Side-chain changes in an antibody Fv against a Lactobacillus DUF2922 protein

The starting design is an antibody Fv modelled on the surface of a DUF2922 domain-containing protein from Lactobacillus. All structures and binding effects here are computed; none is measured.

Target: MNKVLKLIFNNSKGKTSVITLHNPKSVDADTAKAAMQKIIDANIFDNAEINPYATIVGAKYYETQSTPIFDAE

Starting design: VH: QVQLQQSGPGLVKPSQTLSLTCGISGDSVSNTGSAWNWLRQSPSRGLEWLGRTFYKSKWINDYAVSMKSRITINPDTSRNQFSLQLNSVTPEDTAVYYCARRGGIGGGRGHTAFDVWGRGTLVTVSS VL: QSVLTQPPSASGTPGQRVTISCSGSSSFIGYGGANWYQQVPGKPPKLLIYYANKRPSGVSDRFSGSKSGTSASLAISGLQSEDEADYYCEAFDILNGEFVFGGGTKLTVL

Modelled complex:
Amino acid sequence: MNKVLKLIFNNSKGKTSVITLHNPKSVDADTAKAAMQKIIDANIFDNAEINPYATIVGAKYYETQSTPIFDAE
Amino acid sequence: QVQLQQSGPGLVKPSQTLSLTCGISGDSVSNTGSAWNWLRQSPSRGLEWLGRTFYKSKWINDYAVSMKSRITINPDTSRNQFSLQLNSVTPEDTAVYYCARRGGIGGGRGHTAFDVWGRGTLVTVSS
Amino acid sequence: QSVLTQPPSASGTPGQRVTISCSGSSSFIGYGGANWYQQVPGKPPKLLIYYANKRPSGVSDRFSGSKSGTSASLAISGLQSEDEADYYCEAFDILNGEFVFGGGTKLTVL
């Protein structure tokens, strides 16, 4: 029901930094890697202290569902 | 002060190659703090990013998906310039073409936006 | 046909405040915000606002930018006749790795 795509990076200090995309199109691994590399190369989040998207860690979907036990009629 | 000077022909026949050059003063094409872009603008399509070249440990080229089968952008470090070649043009490629810098990369000079523009070159694709 | 949506026109009278919207999605505006450019007829675009709300040196503080969710906004206070121009928003398409522009807004100063 609720599905997000998480693009997972390490920042320039080695800590995790995540971009979360809502209502994502289905992507394969090669497409996700290419997009993530373009984010790194674009350096659009200019912060001289920390580059939040320095290296690629991975990409994954997260899904959440609720299953009703009971609904009042 | 960074300035960009464009050159190239304003008329190209269909199926030929459009070629433009952008000279850089006040910055270096190999400066790792900058990326070098081509864009175009037409009444029907508005303002479009076509691609870029930049140096980050090696030369990197990124092209718009719609253009990548026809476009080449090359740096020339000896002349401090970068070029655009667009193959197999049609009248739909008629536009004003701009070169532009995106600066401020890695804390470099300028801003991480198209902060310096050439004056534009009208290219008409017509028989 | 632009993936960033701007109203095609806007207007105001001298001294008024005008806002121009730019609507996209989280993959365009949510992480990087939008950049804004002014284009006077016959001239190249000029950077007004970068990184959603920052002004380059030499740009009047009458220009300001903001973002909220999947939308960005350019505000022009104390409207002047020389503000009559086309205004474009620009953002990075995270999934395609491309810079994209809005369709532009023609601002008329009445």

Numbering is sequential along each chain. Heavy-chain R52, F54 and I105 rest against target A42, D41 and N43, respectively, and heavy-chain K56 forms a salt bridge with target D41. Light-chain Y31, Y51, F92, I94 and L95 cover a hydrophobic surface formed by target strand residues I19 and L21, helix residues I39 and A42, and loop residues I44 and F45.

1. This candidate combines heavy-chain I105→G and G110→S with light-chain Y31→I. I105 contacts target N43, G110 has no steady partner, and Y31 contacts target I19 and hydrogen-bonds to the T20 backbone. It is predicted to bind about as tightly as the start, which remains the working design. I31 loses the hydrogen bond but reaches target F45 as well as I19, perhaps offsetting that loss and the thinner contact at G105.

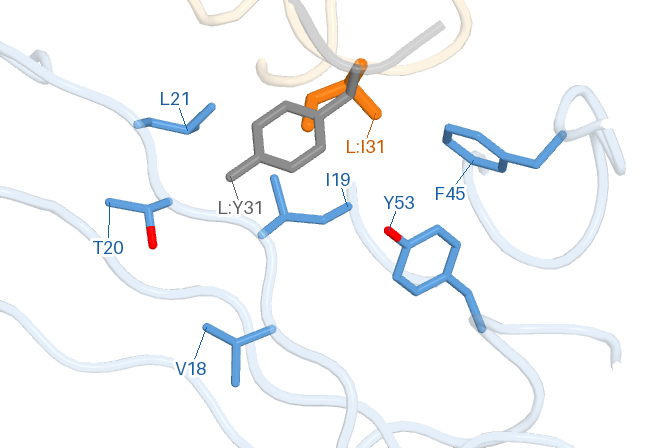
Light-chain Y31→I near target I19, T20 and F45, with the old side chain gray, the new one orange and target residues blue. Here and below, any dashes link polar atoms that lie close in one sampled model; some don't hold up in repeat predictions, and the text doesn't count them.

2. Light-chain G30→E replaces a CDR-L1 glycine with no steady target contact. Judged against the working design, the predicted hold is firmer, and the change is kept. E30 only grazes target T20, but light-chain F28 gains target I19 and I44, and heavy-chain G104 makes a backbone hydrogen bond to target N43. The benefit may therefore be indirect, through loop positioning.

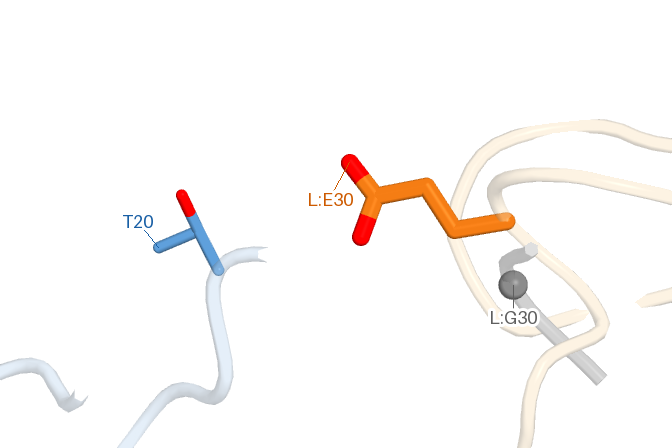
Light-chain G30→E beside target T20.

3. Light-chain L95→Y alters a CDR-L3 residue lying against target L21. Once it is made, the modelled interaction is undermined, and leucine stays. Y95 still meets L21, but light-chain F28 loses target I19, I44 and Y53. The larger ring may disturb nearby packing by more than new contacts elsewhere repay.

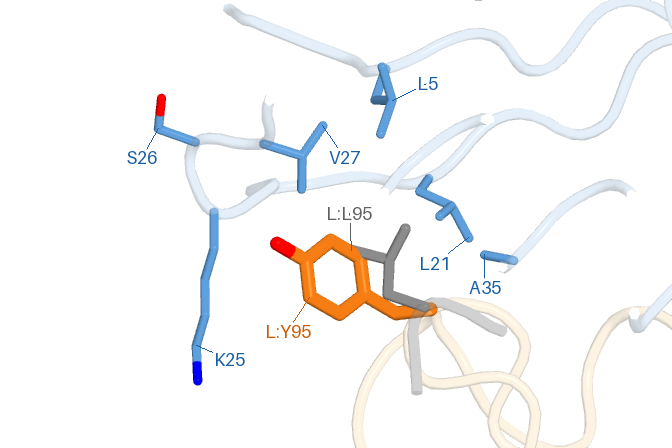
Light-chain L95→Y near target L5, L21 and V27.

4. Light-chain Y31→F, F92→L and F99→M come together. Y31 engages target I19 and T20, F92 covers target K38, I39, A42 and I44, and F99 shares the last two. Once they are introduced, the predicted interaction weakens, and none is kept. The pose shifts, F31 lacks the hydrogen bond, and L92 and M99 make no steady contact, suggesting that aromatic rings fill this site better.

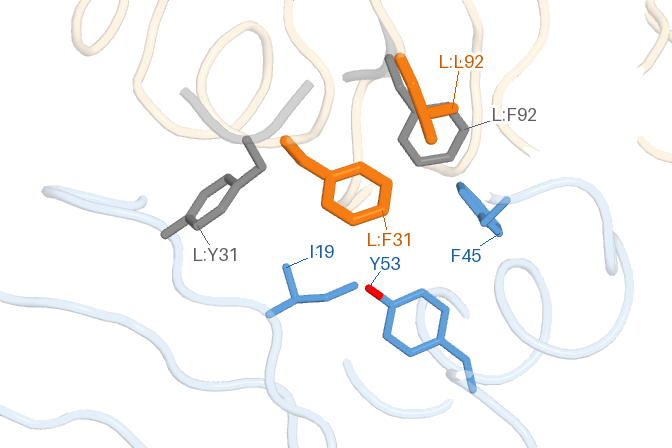
Light-chain Y31→F and F92→L near target I19, F45 and Y53, with the old binder laid onto the new pose.

5. Heavy-chain R102→L and G107→V accompany light-chain E30→D; the old residues brush target I44, N47 and T20, respectively. This candidate is predicted to bind more loosely and is dropped. In a shifted pose, the shorter D30 leaves the target, and heavy-chain K56 loses its salt bridge. No single change can be blamed.

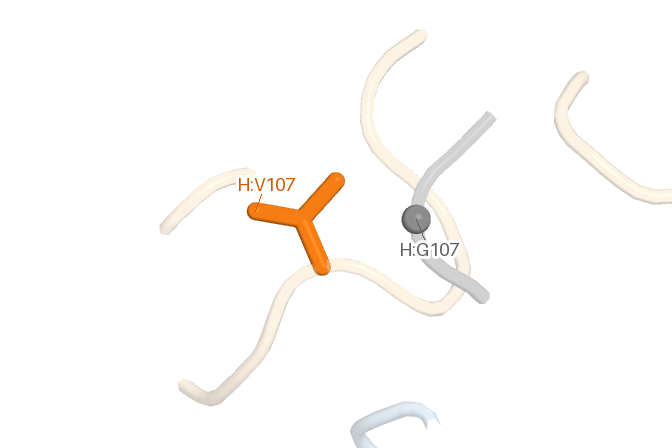
Heavy-chain G107→V, with the old binder laid onto the new pose and no target residue close enough to draw.

6. Light-chain I29→L exchanges isomers at a position without steady target contact. Against the working design, the computed hold is looser, so isoleucine stays. L29 also has no partner, yet the pose shifts and heavy-chain G104 and I105 lose target N43. Isoleucine's branching may help shape CDR-L1, whose F28 also loses target I19.

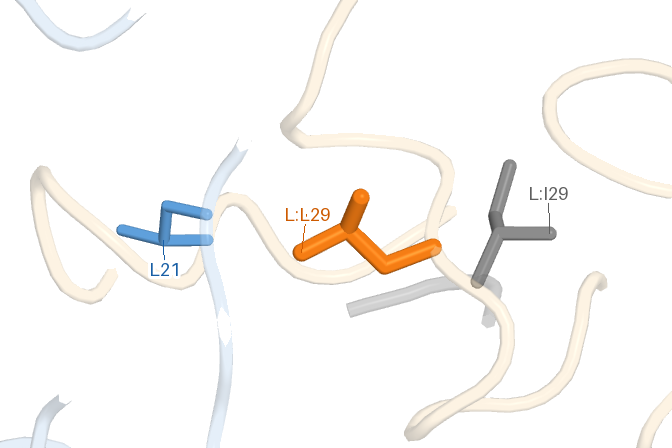
Light-chain I29→L near target L21.

7. Heavy-chain A35→S and G107→S join light-chain E30→V. A35 has no steady partner, while G107 and E30 skim target N47 and T20. With these made, the predicted interaction is undermined, and the working design stands. None of the new residues holds a target contact, and two contacts that arrived with E30 disappear. This fits a role for glutamate without isolating it.

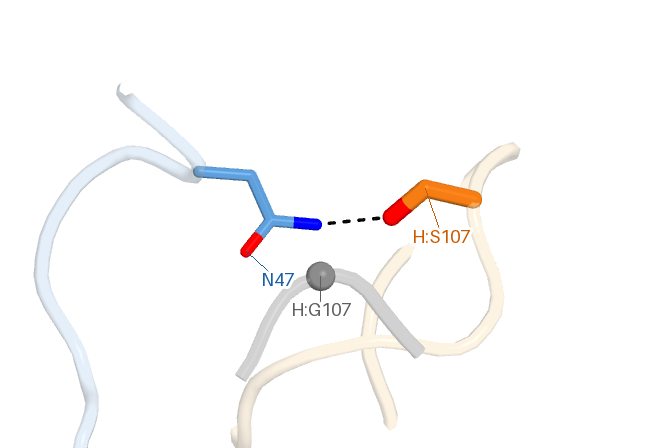
Heavy-chain G107→S near target N47, with the old binder laid onto the new pose.

8. Light-chain F92→N replaces the ring covering target K38, I39, A42 and I44. Once it is introduced, the modelled interaction weakens, and phenylalanine is retained. N92 makes no steady contact, and the binder moves. A small polar amide probably cannot replace a broad nonpolar face where the target's helix meets its loop.

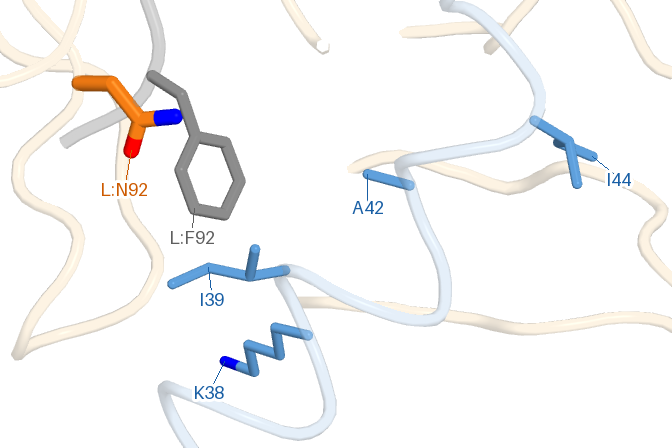
Light-chain F92→N among target K38, I39, A42 and I44.

9. Heavy-chain R52→Y comes with light-chain F28→Y and F99→Y. R52 grazes target K38, D41 and A42; F28 contacts target I19, I44 and Y53; F99 contacts target A42 and I44. The candidate is predicted to bind more tightly and becomes the working design. The tyrosines make little or no contact, so their own contacts do not explain this. A shifted pose may, with heavy-chain F54 gaining target A42 and heavy-chain I60 gaining target D41.

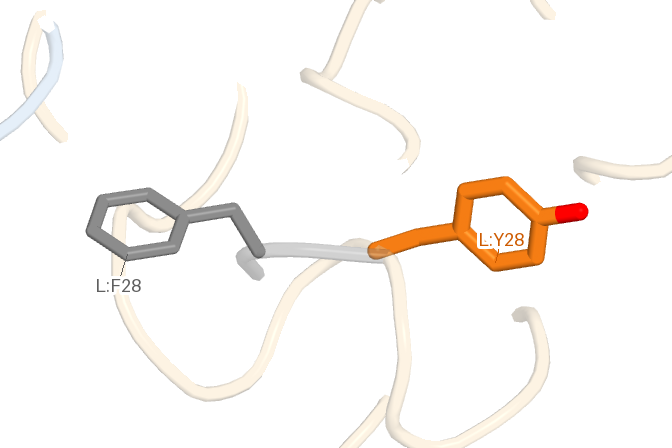
Light-chain F28→Y, with the old binder laid onto the new pose and no target residue within drawing range.

10. Heavy-chain H111→R alters a CDR-H3 residue that rests on target A42 and bonds to it backbone to backbone. The predicted hold is neither firmer nor looser, and histidine stays. R111 hydrogen-bonds to the backbone of target D41 and N43, while heavy-chain K56 loses its bond to D41. The exchanges appear to balance.

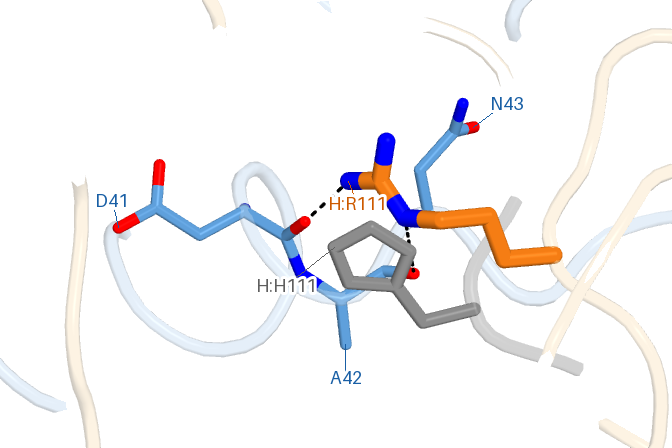
Heavy-chain H111→R beside target D41, A42 and N43.

11. Heavy-chain G110→F joins light-chain S26→N and Y31→M. G110 skims target A42 and N43, S26 bonds to the target H22 backbone, and Y31 engages target I19, T20 and F45. Once these are made, the computed interaction is undermined, and they are discarded. F110 lies against target N43, but N26 and M31 lack their predecessors' hydrogen bonds, and heavy-chain H111 loses its own. These losses plausibly outweigh the added packing.

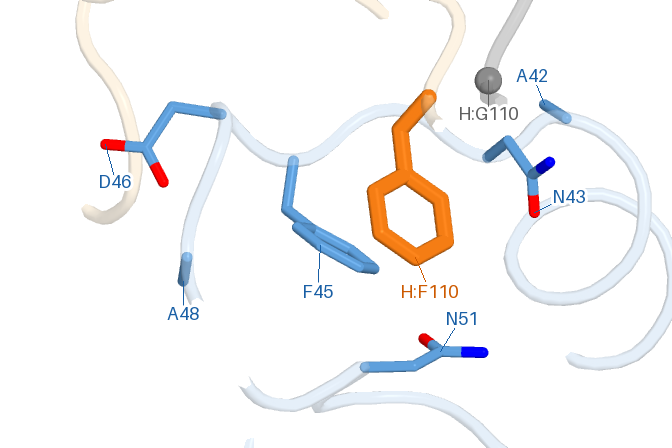
Heavy-chain G110→F near target A42, N43 and D46.

12. Heavy-chain Y52→A accompanies light-chain Y31→F and L95→K. Y52 has no steady partner, Y31 engages target I19, T20 and F45, and L95 contacts target L21. With these introduced, the predicted interaction weakens greatly, and none is kept. No reliable pose emerges, so new contacts cannot be assigned. A charge beside hydrophobic L21 and the missing Y31 hydroxyl are possible causes.

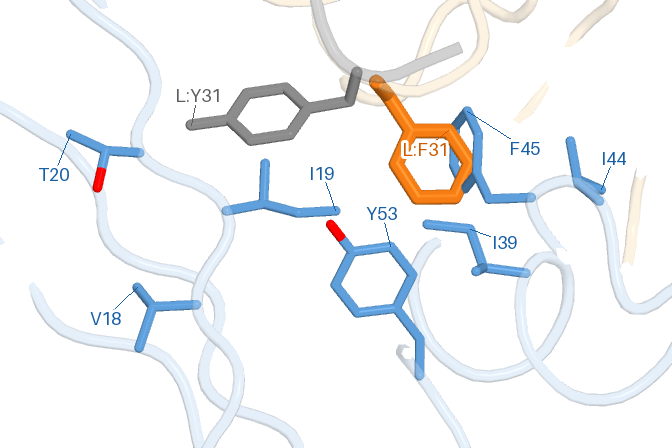
Light-chain Y31→F near target I19, T20 and F45, with the candidate laid onto the earlier pose.

13. Light-chain G32→D replaces a glycine that just reaches target F45. This candidate is predicted to bind far more loosely, and glycine stays. D32 finds no steady partner, the pose shifts, and heavy-chain F54, K56 and I60 lose contacts with target D41 and A42. A carboxylate probably fits poorly beside the nonpolar ring, and the loop may also need glycine's flexibility.

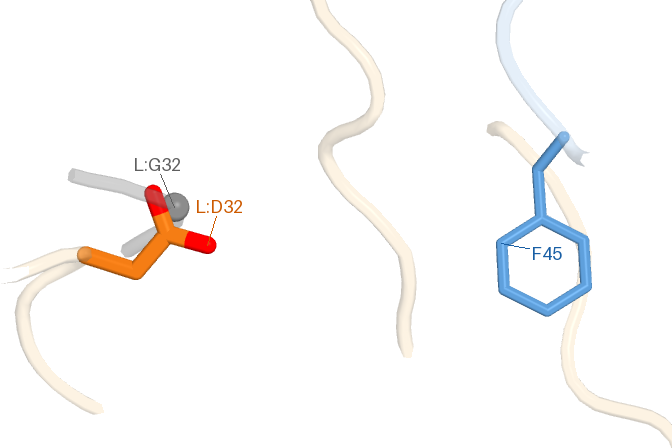
Light-chain G32→D beside target F45.

14. Heavy-chain F54→R joins light-chain Y51→I and I94→L. F54 contacts target D41 and A42, Y51 target F45 and N47, and I94 target I19, L21 and F45. Judged against the working design, the modelled hold is firmer, and all three carry forward. I51 has no steady contact, but L94 adds target I39, and R54 and heavy-chain Y52 hydrogen-bond to the backbone at the target helix's end. Fuller packing and these polar contacts may both contribute.

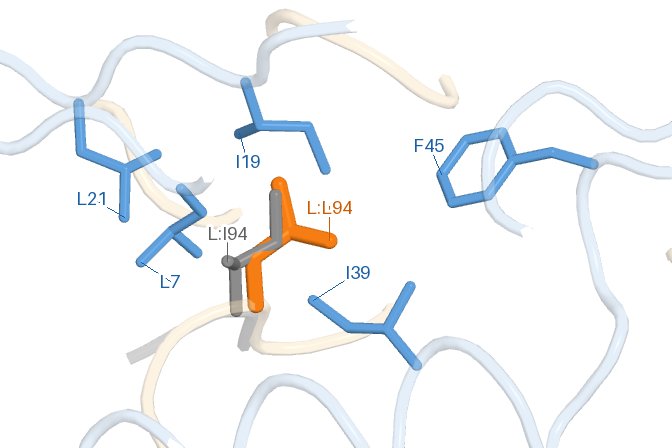
Light-chain I94→L among target I19, L21, I39 and F45.

15. Heavy-chain G108→R comes with light-chain F92→Y and N96→Y. G108 and N96 graze target D46 and K38, respectively, while F92 covers target I39, A42 and I44. Once these are made, the predicted interaction is roughly preserved, and the working design stands. Y92 keeps the ring's contacts and bonds to the target K38 backbone, R108 meets target N47, and Y96 remains peripheral. Heavy-chain R109 loses a bond to target N43, possibly cancelling the gains.

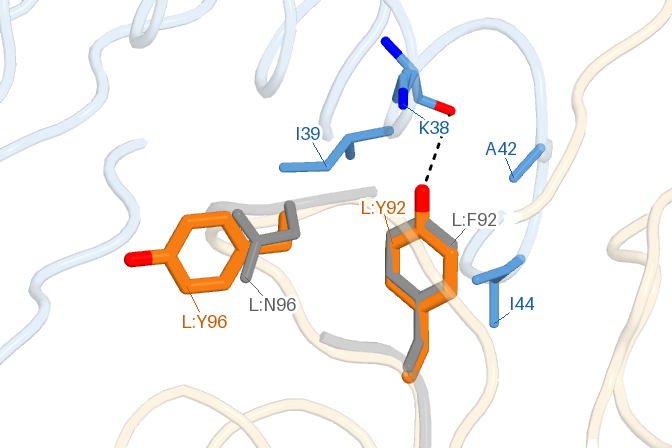
Light-chain F92→Y and N96→Y near target K38, I39, A42 and I44.

16. Heavy-chain G107→Y joins light-chain S27→D and Y31→F. G107 has no steady partner, S27 brushes target L21, and Y31 contacts target I19 and bonds to the T20 backbone. Once they are introduced, the computed interaction weakens sharply, and they are dropped. Y107 makes no steady contact, while F31 meets target I19, F45 and Y53 without the hydrogen bond. That loss, or the charge of D27 near target L21, may be responsible.

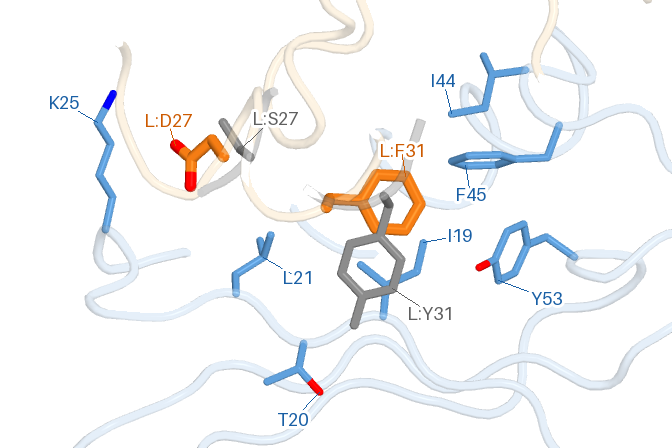
Light-chain Y31→F and S27→D near target I19, T20, L21 and F45.

17. Light-chain L94→I restores the starting residue where leucine contacts target I19, L21, I39 and F45. The candidate is predicted to bind more loosely, so leucine stays. I94 keeps only I19 and L21. Leucine branches farther from the backbone, which appears to help it span this surface and supports its contribution in candidate 14.

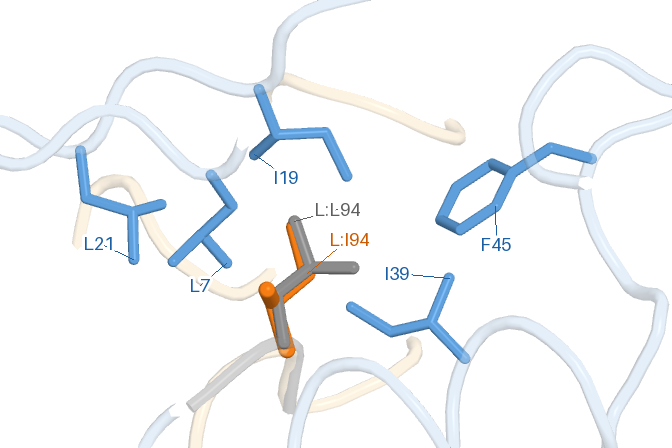
Light-chain L94→I among target I19, L21, I39 and F45.

The best design overall is candidate 14, carrying heavy-chain R52→Y and F54→R and light-chain F28→Y, G30→E, Y51→I, I94→L and F99→Y. It is predicted to bind far better than the start, with moderate confidence in the modelled interface.

Final design: VH: QVQLQQSGPGLVKPSQTLSLTCGISGDSVSNTGSAWNWLRQSPSRGLEWLGYTRYKSKWINDYAVSMKSRITINPDTSRNQFSLQLNSVTPEDTAVYYCARRGGIGGGRGHTAFDVWGRGTLVTVSS VL: QSVLTQPPSASGTPGQRVTISCSGSSSYIEYGGANWYQQVPGKPPKLLIYIANKRPSGVSDRFSGSKSGTSASLAISGLQSEDEADYYCEAFDLLNGEYVFGGGTKLTVL

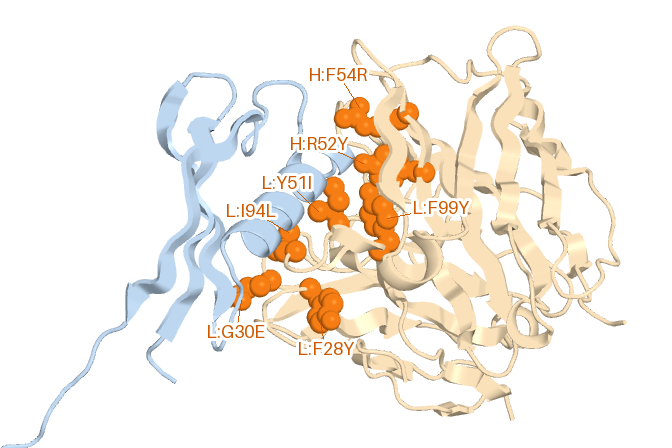
The final complex, with the target pale blue, the binder pale orange and side chains that differ from the start as orange spheres.

The predictions favor well-fitted nonpolar cover over target I19, L21, I39, A42, I44 and F45. Single changes support light-chain F92, L94 and L95, and tyrosine appears tolerated at 92 within a combination. Light-chain Y31 supplies both packing and a bond to the target T20 backbone, although it is never changed alone and one combination containing isoleucine there is neutral. CDR-L1 also favors I29, E30 and G32 despite their sparse contacts.

On the polar side, the favored model has heavy-chain Y52, R54, G110 and H111 bonding to target backbone between D41 and D46, and light-chain S26 to that of target H22. Heavy-chain D62 and R109 form salt bridges with target K38 and D46, respectively. The individual worth of these contacts is unresolved. The predictions argue against an acidic residue at light-chain 32 beside target F45, a small polar residue at light-chain 92, a bulky ring at light-chain 95, and treating leucine and isoleucine as interchangeable.